The surface this binder covers is a patchwork of acidic side chains, exposed aromatic rings and prolines, spread over loops, strands and neighbouring helices. It belongs to the divalent-cation tolerance protein CutA from Shewanella, and our binder is a nanobody. Every structure and every binding effect we discuss is a computational prediction, not a measurement.

Here is the target sequence: MQPEYLMVITTCPDHDCAQRIASALVQAKLAACVQIVSPVTSVYHWQEQVCQETEYPLHIKCQAKHYQQLQQELQNLHPYEVPQIVAVPLTYGLPAYFDWIKDTTQP

And here is the starting nanobody: QVQLQESGGGLVQAGGSLRLSCAASGYTSSIGSMGWYRQAPGKEREFVAAIYRNGYLRYADSVKGRFTISRDNAKNTVYLQMNSLKPEDTAVYYCAASRLGRNNPDYWGQGTQVTVSS

Backbone model:
Amino acid sequence: MQPEYLMVITTCPDHDCAQRIASALVQAKLAACVQIVSPVTSVYHWQEQVCQETEYPLHIKCQAKHYQQLQQELQNLHPYEVPQIVAVPLTYGLPAYFDWIKDTTQP
Amino acid sequence: QVQLQESGGGLVQAGGSLRLSCAASGYTSSIGSMGWYRQAPGKEREFVAAIYRNGYLRYADSVKGRFTISRDNAKNTVYLQMNSLKPEDTAVYYCAASRLGRNNPDYWGQGTQVTVSS
Repeated sequence: MQPEYLMVITTCPDHDCAQRIASALVQAKLAACVQIVSPVTSVYHWQEQVCQETEYPLHIKCQAKHYQQLQQELQNLHPYEVPQIVAVPLTYGLPAYFDWIKDTTQP
Repeated sequence: QVQLQESGGGLVQAGGSLRLSCAASGYTSSIGSMGWYRQAPGKEREFVAAIYRNGYLRYADSVKGRFTISRDNAKNTVYLQMNSLKPEDTAVYYCAASRLGRNNPDYWGQGTQVTVSS
């Protein structure tokens, strides 16, 4: 069973980058809404060490049928060589909200 | 392996300018981002500026409007133009590079001293 709607998650190095990507995805009608989330501390293994850095998550609401195009555009905009780009299905939601996502995402 | 060589440091009066250069050599095709960090005596190394593979520029708040990072891809060289220098900009400046273009560098240069006198 394939989901119809997704939340796509990526993380940016600073707020200006997050704003640029969020605006671009909405203007391209690939995303209905992009939330720029408060900064998080990312903890991960790097070169035999556990490292920390501050990152700015984006929560991107979109239709699943546009995911491949959205992923490609996000890769083009993102400054990292291998950015975090993952998706979770929106299994339940207010029907009118889902209708709005569908009506506003026509790239 | 990637080697980074800084140059352009020196002594300058407050309000003056300097241009730092960092030439990369070795396996430079693996570099996703390059940038600058600095370390003043008794302080931790801090981020200054970076240029990412796709051209995105990032600056520390303390240098925005005064410093400009740029790149010459043909020479595998990045530059840091430092204008309106202040005594608090005095530090050893390190070039840094990351293979994945993230904020954690894989490679570091030896550092070049910048001293801003009042």

Numbering runs sequentially along each chain, without any antibody scheme. At the outset, the binder's CDR2 loop lies against the target's Pro13 to Arg20 and Leu77 to Glu81. There, binder Tyr56 hydrogen-bonds to target Asp14 and the Cys17 backbone, while framework Lys64 forms a salt bridge with target Asp16. CDR3 reaches across to the target's Tyr44, Trp46, Gln47, Glu53 and Glu55. Mutations always refer to the binder, and the starting nanobody is our best design so far.

Against the target, the Asn54→Val variant is predicted to perform far worse than the starting design. Asn54, in CDR2, hydrogen-bonds to the backbone of target Leu77 and His78. Valine's side chain cannot do that, which probably matters, though the variant yields no reliable complex to inspect.

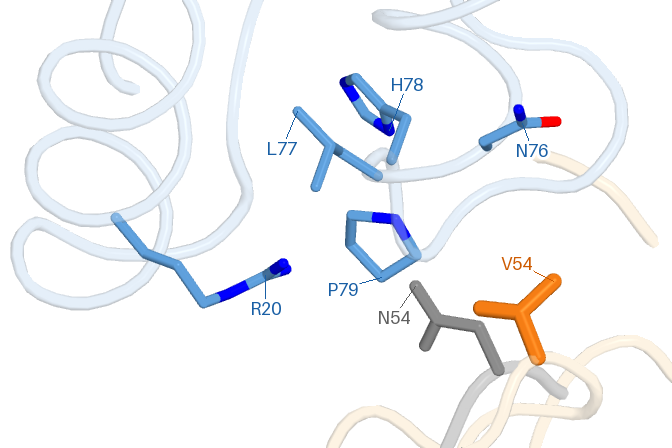
Asn54→Val near target Leu77, His78 and Pro79, with the old side chain gray, the new one orange and target residues blue. Dashes in these pictures mark polar contacts in a single prediction; only those that persist from model to model count as bonds in the text.

Incorporating Arg58→Val and Asp106→Thr is expected to reduce affinity sharply. In CDR2, Arg58 rests against target Pro13 and Asp14; in CDR3, Asp106 lies on target Trp46 and hydrogen-bonds to Gln47. Both replacements are uncharged and branch close to the backbone. With no trustworthy model of the complex, we cannot apportion the damage.

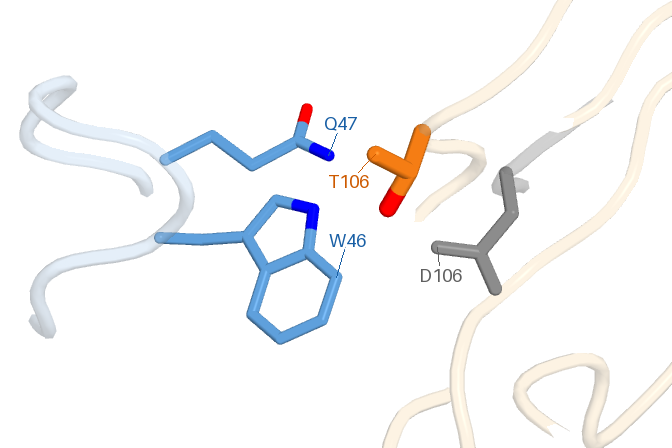
Asp106→Thr beside target Trp46 and Gln47.

Next comes Asn103→Lys, and the resulting binder is modelled as tighter than the best design so far. This CDR3 asparagine only grazes target Pro13, Glu53 and Tyr80. Lysine lies against Pro13 and Glu53 and hydrogen-bonds to the backbone of Pro13 and Thr54. Its long, flexible chain seems to deliver an amino group to acceptors that asparagine cannot reach. We carry Lys103 forward.

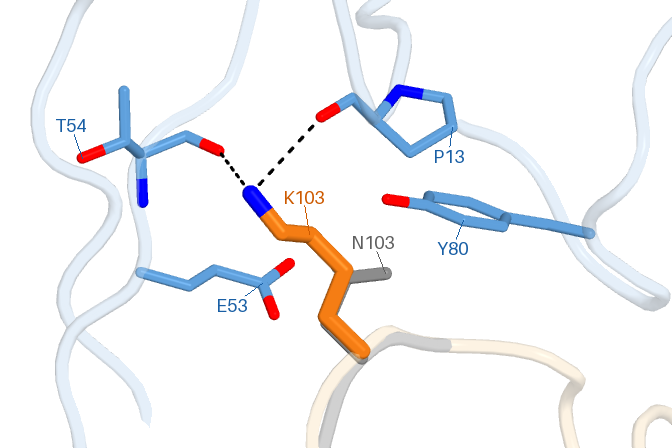
Asn103→Lys among target Pro13, Glu53, Thr54 and Tyr80.

The binder with Tyr52→Leu and Lys103→Tyr is predicted to fall far short of the best design so far. The CDR2 ring that sits on target Pro79 and Tyr80 is gone, and so is the amino group we have just gained. Either loss could be responsible, and the variant has no dependable binding pose.

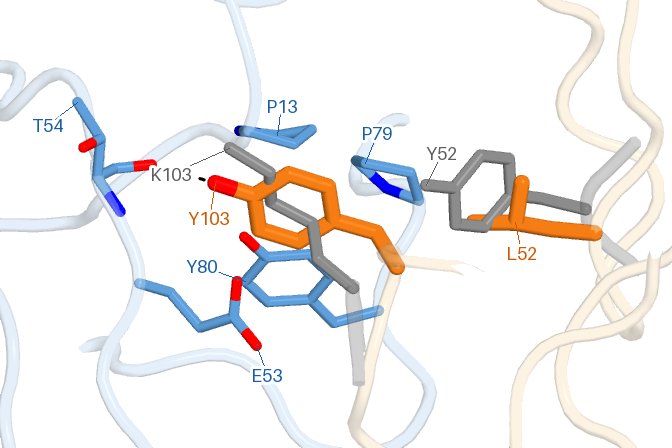
Tyr52→Leu and Lys103→Tyr, with target Pro13, Thr54, Pro79 and Tyr80.

The variant with Arg99→His, Leu100→Gly and Asn104→Gln, all in CDR3, is computed to perform on par with the best design so far. Where Arg99 brushes target Glu81, histidine settles against Trp46. Gly100 gives up leucine's contact with Trp46 but keeps the backbone hydrogen bond to Glu81. Position 104 leaves target Tyr44 and Trp46 to touch Cys51 and hydrogen-bond with Glu53, and binder Asp106 gains a bond to Trp46. Gains and losses apparently cancel, so we keep none of these mutations.

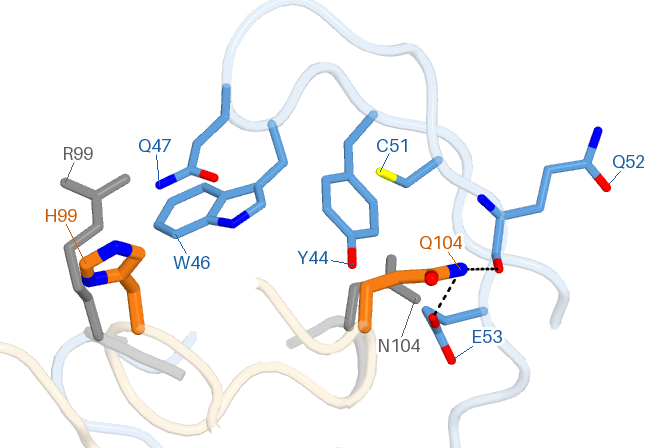
Asn104→Gln and Arg99→His near target Tyr44, Trp46, Cys51 and Glu53.

Introducing Gly101→Thr and Arg102→Gly into CDR3 is predicted to lower affinity. Arg102 forms a salt bridge with target Glu55 and leans on Tyr80; glycine has no side chain for either job. Thr101, like the glycine before it, only skims the target. Binder Lys103 also loses its backbone partners and shifts toward target Tyr44 and Glu55. The missing arginine is a plausible cause, but it is not tested alone.

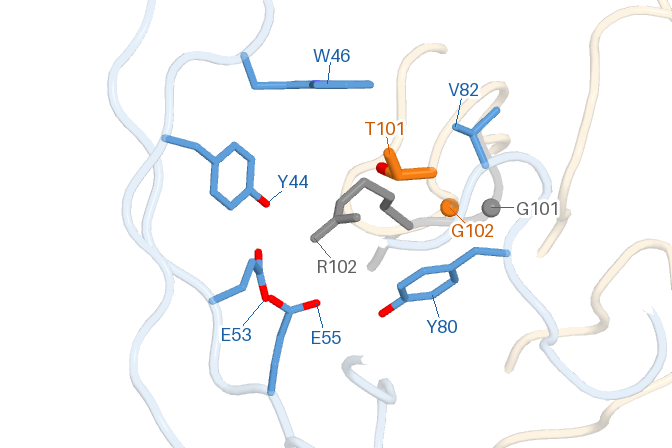
Arg102→Gly and Gly101→Thr, with target Glu55, Tyr80 and Val82.

Now we evaluate Gly32→Val with Asp106→Thr, and the result is a looser predicted binder than the best design so far. In CDR1, valine turns a glancing contact with target Glu81 into real packing. But Thr106 hardly reaches Trp46 or Gln47, the backbone hydrogen bond from this position to Gln47 disappears, and binder Arg102 comes off target Tyr80. These losses seem to outweigh the gain.

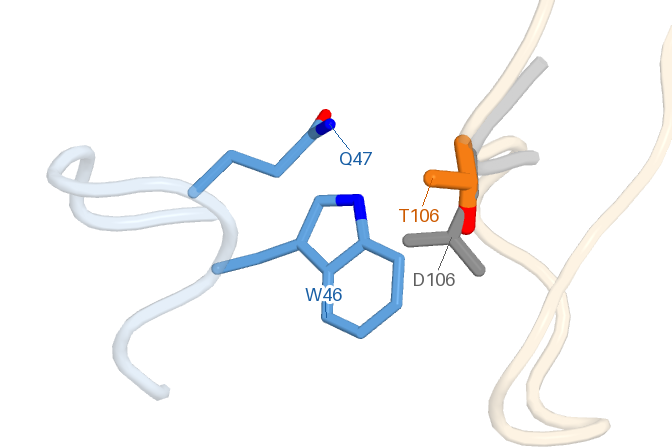
Asp106→Thr next to target Trp46 and Gln47.

The binder with Asp106→Arg underperforms the best design so far by a wide predicted margin. The hydrogen bond to target Gln47 goes again, binder Leu100 loses its backbone bond to target Glu81, and Arg102 leaves Tyr80. A long, positive side chain here appears to unsettle much of CDR3, so adding positive charge against an acidic target is no general recipe.

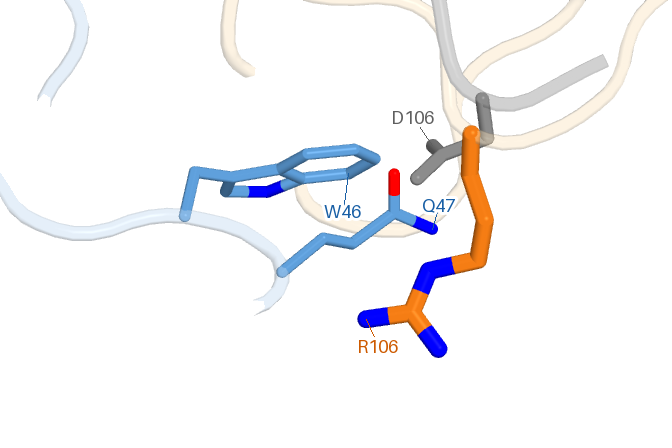
Asp106→Arg with target Trp46 and Gln47.

Against the target, the Gly32→Ser variant is expected to perform about as well as the best design so far. Serine, like glycine, scarcely meets target Glu81. This edge position seems to accommodate a small side chain without profiting from it, and we stay with glycine.

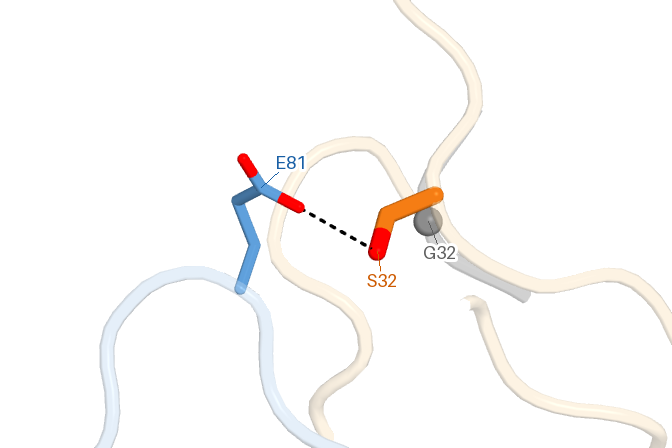
Gly32→Ser near target Glu81.

Incorporating Arg99→His by itself is predicted to reduce affinity greatly. Histidine again rests on target Trp46, and some contacts appear, including a salt bridge from binder Arg58 to target Asp14. However, binder Arg102 trades Glu55 and Tyr80 for a hydrogen bond to Tyr44, and Leu100 loses its backbone bond to Glu81. Since histidine is tolerated in the earlier triple variant, its effect appears to depend on its neighbours.

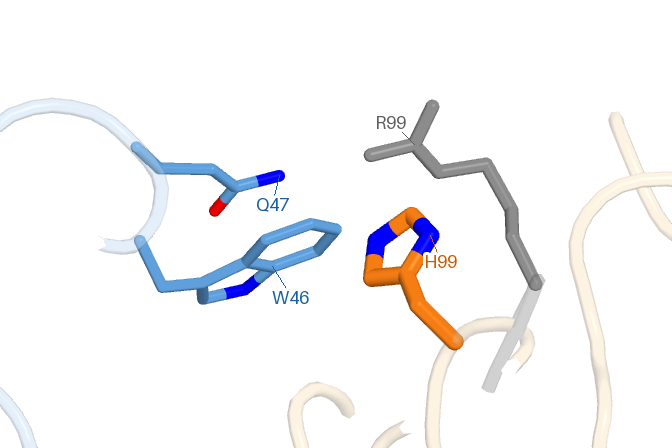
Arg99→His beside target Trp46 and Gln47.

With Gly101→Asp, the model gives a looser binder than the best design so far. Glycine hardly touches target Tyr80 and Glu81, whereas aspartate packs against Val82. Despite a few new contacts elsewhere, binder Arg53 loses its salt bridge to Glu81, Arg102 loses Tyr80, and Asn104 loses its bond to Tyr44. The loop may need glycine's flexibility, and an acid near Glu81 may also be unwelcome.

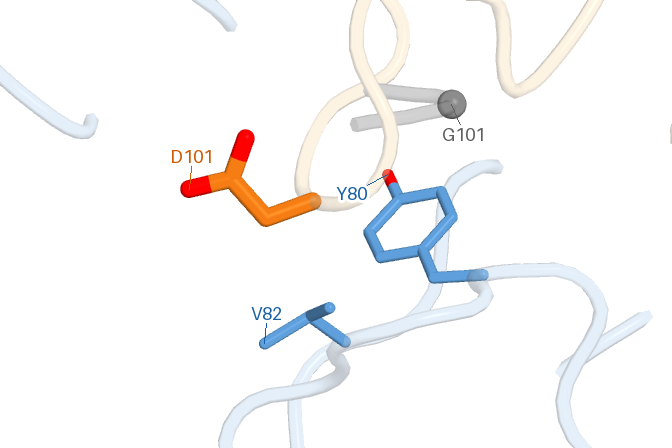
Gly101→Asp near target Tyr80 and Val82, with the old binder laid onto the new pose.

The binder with Arg58→Tyr, Asn104→Val and Asp106→Glu is computed to trail the best design so far by a long way. These mutations replace the arginine on target Pro13 and Asp14, remove the amide that bonds to Tyr44, and lengthen the acid beside Gln47. No credible pose emerges, and we cannot single out one cause.

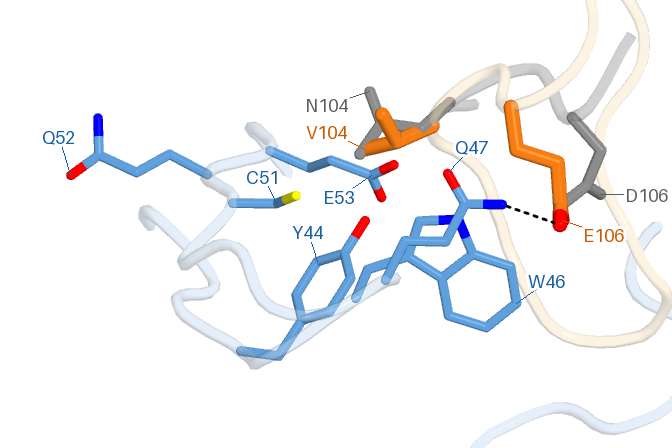
Asn104→Val and Asp106→Glu facing target Tyr44, Trp46 and Gln47.

The Arg53→Asn variant is predicted to perform far worse than the best design so far. Arg53, in CDR2, lies along target Glu81 and forms a salt bridge with it. Asparagine is shorter and neutral, so length or positive charge may matter here, but the modelled complex is too uncertain to tell us which.

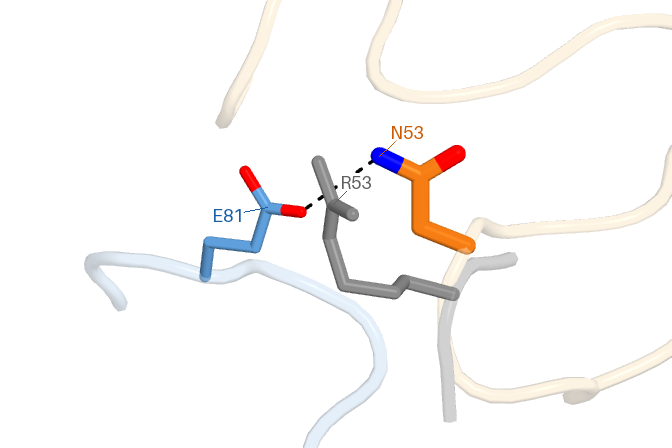
Arg53→Asn opposite target Glu81.

Incorporating Lys103→Arg is expected to cost a great deal of affinity. The charge is unchanged, yet no convincing complex forms. Perhaps arginine's broad, flat tip cannot fit where lysine's compact amino group meets the backbone of target Pro13 and Thr54.

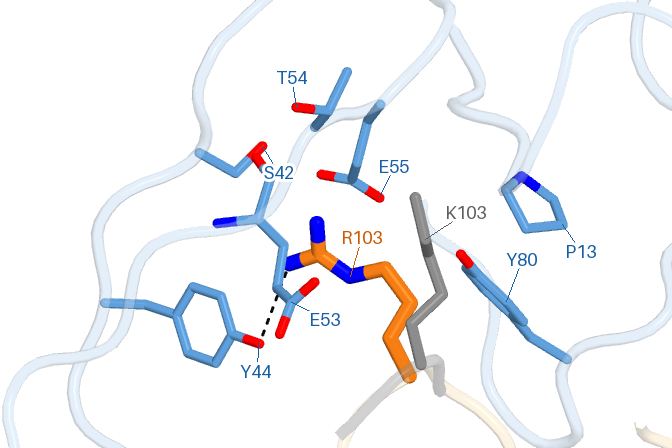
Lys103→Arg among target Pro13, Glu53, Thr54 and Tyr80.

We turn to Ser33→Trp, Arg99→His and Asn104→Gln, which together give a tighter predicted binder than the best design so far. Gln104 gives up asparagine's bond to target Tyr44, but stays on Trp46, adds Cys51 and hydrogen-bonds to Glu53. Binder Lys103 gains contact with target Tyr80, and the Pro105 backbone bonds to Trp46. Neither His99 nor position 33 in CDR1, before or after mutation, has a steady contact with the target. Glutamine's extra reach is an attractive explanation, but it also appears in the triple variant that merely breaks even, so the credit belongs to the combination. We carry all three forward.

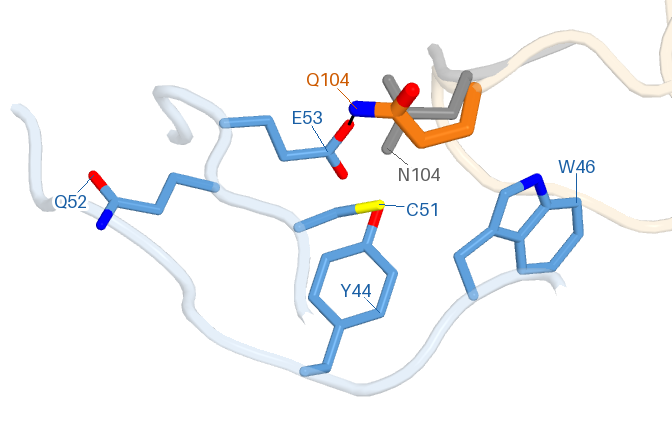
Asn104→Gln with target Tyr44, Trp46, Cys51 and Glu53.

The binder with Tyr52→Glu and Leu100→Tyr is predicted to lag far behind the best design so far, and it finds no reliable pose. An acid replaces the ring on target Pro79 and Tyr80, while a bulky ring replaces a leucine that now only brushes Trp46 and Glu81. Both variants lacking Tyr52 fare badly, although each carries a second mutation.

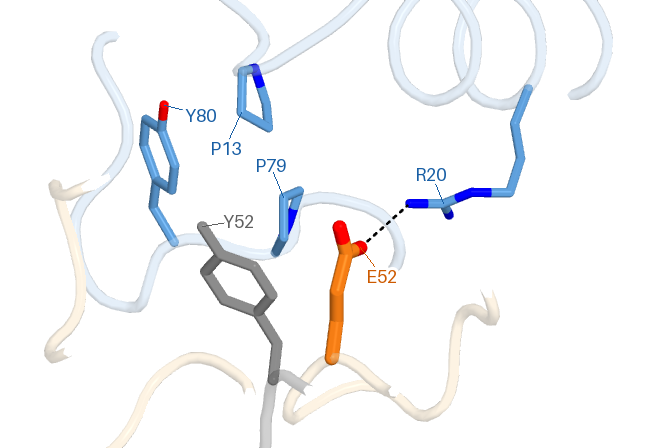
Tyr52→Glu near target Pro79 and Tyr80.

Against the target, the Arg58→Asn variant is computed to perform far worse than the best design so far. As with valine and tyrosine here, there is no dependable complex, and this time the mutation stands alone. Arginine's long, positive side chain probably suits target Pro13 and the acidic Asp14 beside it.

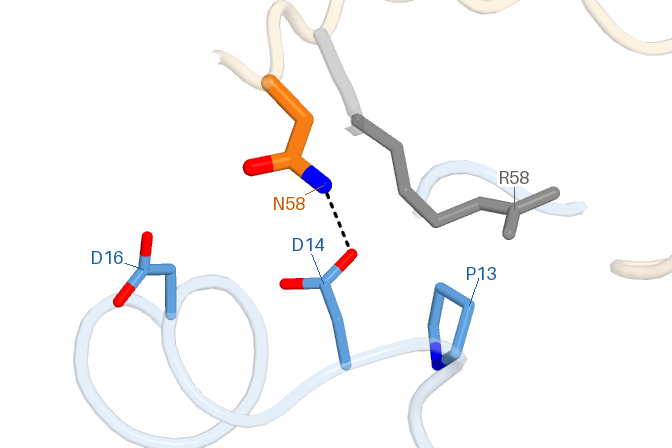
Arg58→Asn beside target Pro13, Asp14 and Asp16.

Incorporating Lys103→Arg, Gln104→Ile and Asp106→Glu is predicted to weaken binding severely. Arg103 lacks lysine's bonds to the target backbone. Ile104 keeps Cys51 but loses Trp46 and cannot hydrogen-bond to Glu53. Glu106 loses Trp46 and merely grazes Gln47. Even CDR2 loosens, with Tyr56 and Arg58 giving up packing on target Asp14 and Pro13 respectively. Similar charge or size is apparently not enough at these positions.

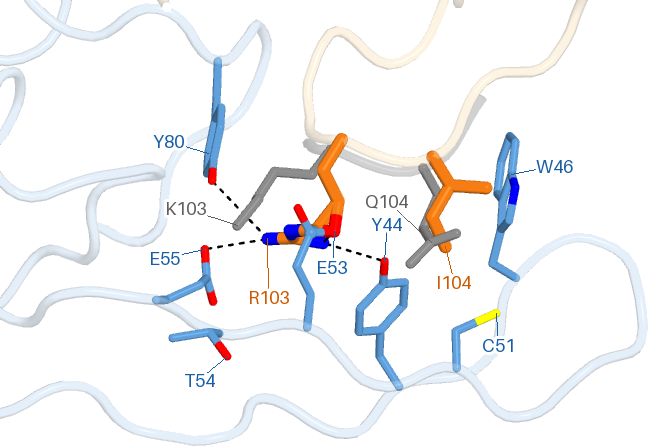
Lys103→Arg and Gln104→Ile, with target Trp46, Cys51, Glu53 and Thr54.

Here we evaluate Arg53→Lys with Leu100→Gly, and the resulting binder is modelled as tighter than the best design so far. Lys53 stays positive but no longer forms the salt bridge to target Glu81, so that bridge is dispensable in this setting. Gly100, like leucine, barely meets Trp46 and Glu81. Binder Asp106 gains a hydrogen bond to Trp46, while Pro105 loses its own and Lys103 leaves Tyr80. These contacts do not readily explain the improvement. We keep both mutations.

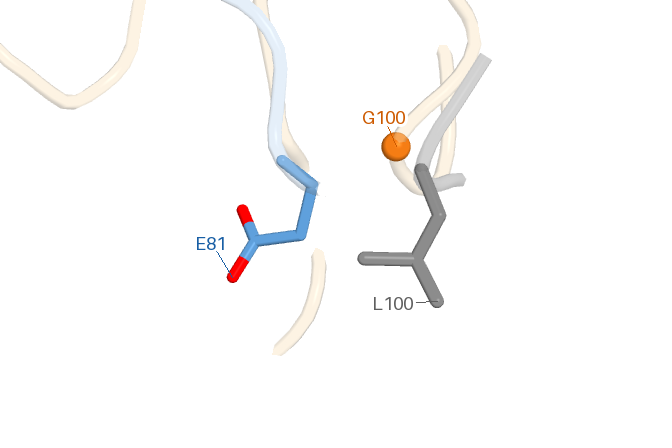
Leu100→Gly near target Glu81.

That variant is the best overall, with a confidently modelled interface and far better predicted binding than the start. It carries Ser33→Trp, Arg53→Lys, Arg99→His, Leu100→Gly, Asn103→Lys and Asn104→Gln.

Here is its sequence: QVQLQESGGGLVQAGGSLRLSCAASGYTSSIGWMGWYRQAPGKEREFVAAIYKNGYLRYADSVKGRFTISRDNAKNTVYLQMNSLKPEDTAVYYCAASHGGRKQPDYWGQGTQVTVSS

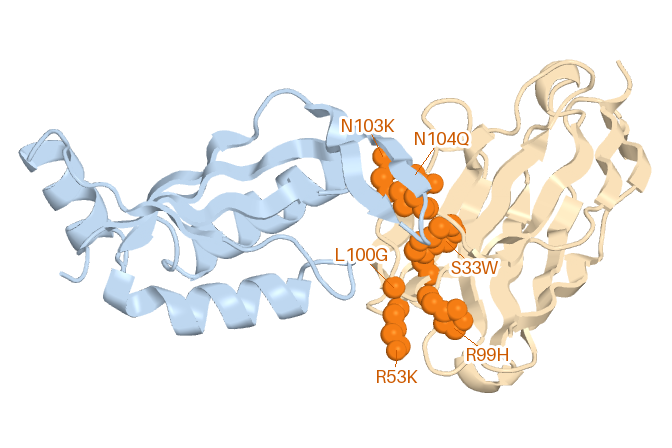
The whole final complex, with the target pale blue, the binder pale orange and side chains that differ from the start as orange spheres.

So what does this target want? On the CDR2 side, the predictions favor an aromatic ring at binder position 52 over target Pro79 and Tyr80, asparagine at 54 for the Leu77 and His78 backbone, and arginine at 58 against Pro13 and Asp14. A long, positive side chain is preferred at 53. Binder Tyr56 and Lys64 hold their contacts in the final model, though neither is ever varied.

In CDR3, the predictions favor arginine at 102 for target Glu55 and Tyr80, specifically lysine at 103 for the Pro13 and Thr54 backbone, and aspartate at 106 beside Trp46 and Gln47. Glutamine at 104, spanning Trp46, Cys51 and Glu53, does well alongside Trp33 and His99. Glycine suits 101, and it suits 100 when paired with Lys53.

The predictions argue against replacing hydrogen-bonding side chains with hydrophobic ones, reversing the charge at 106, introducing His99 alone, and assuming that arginine can stand in for lysine.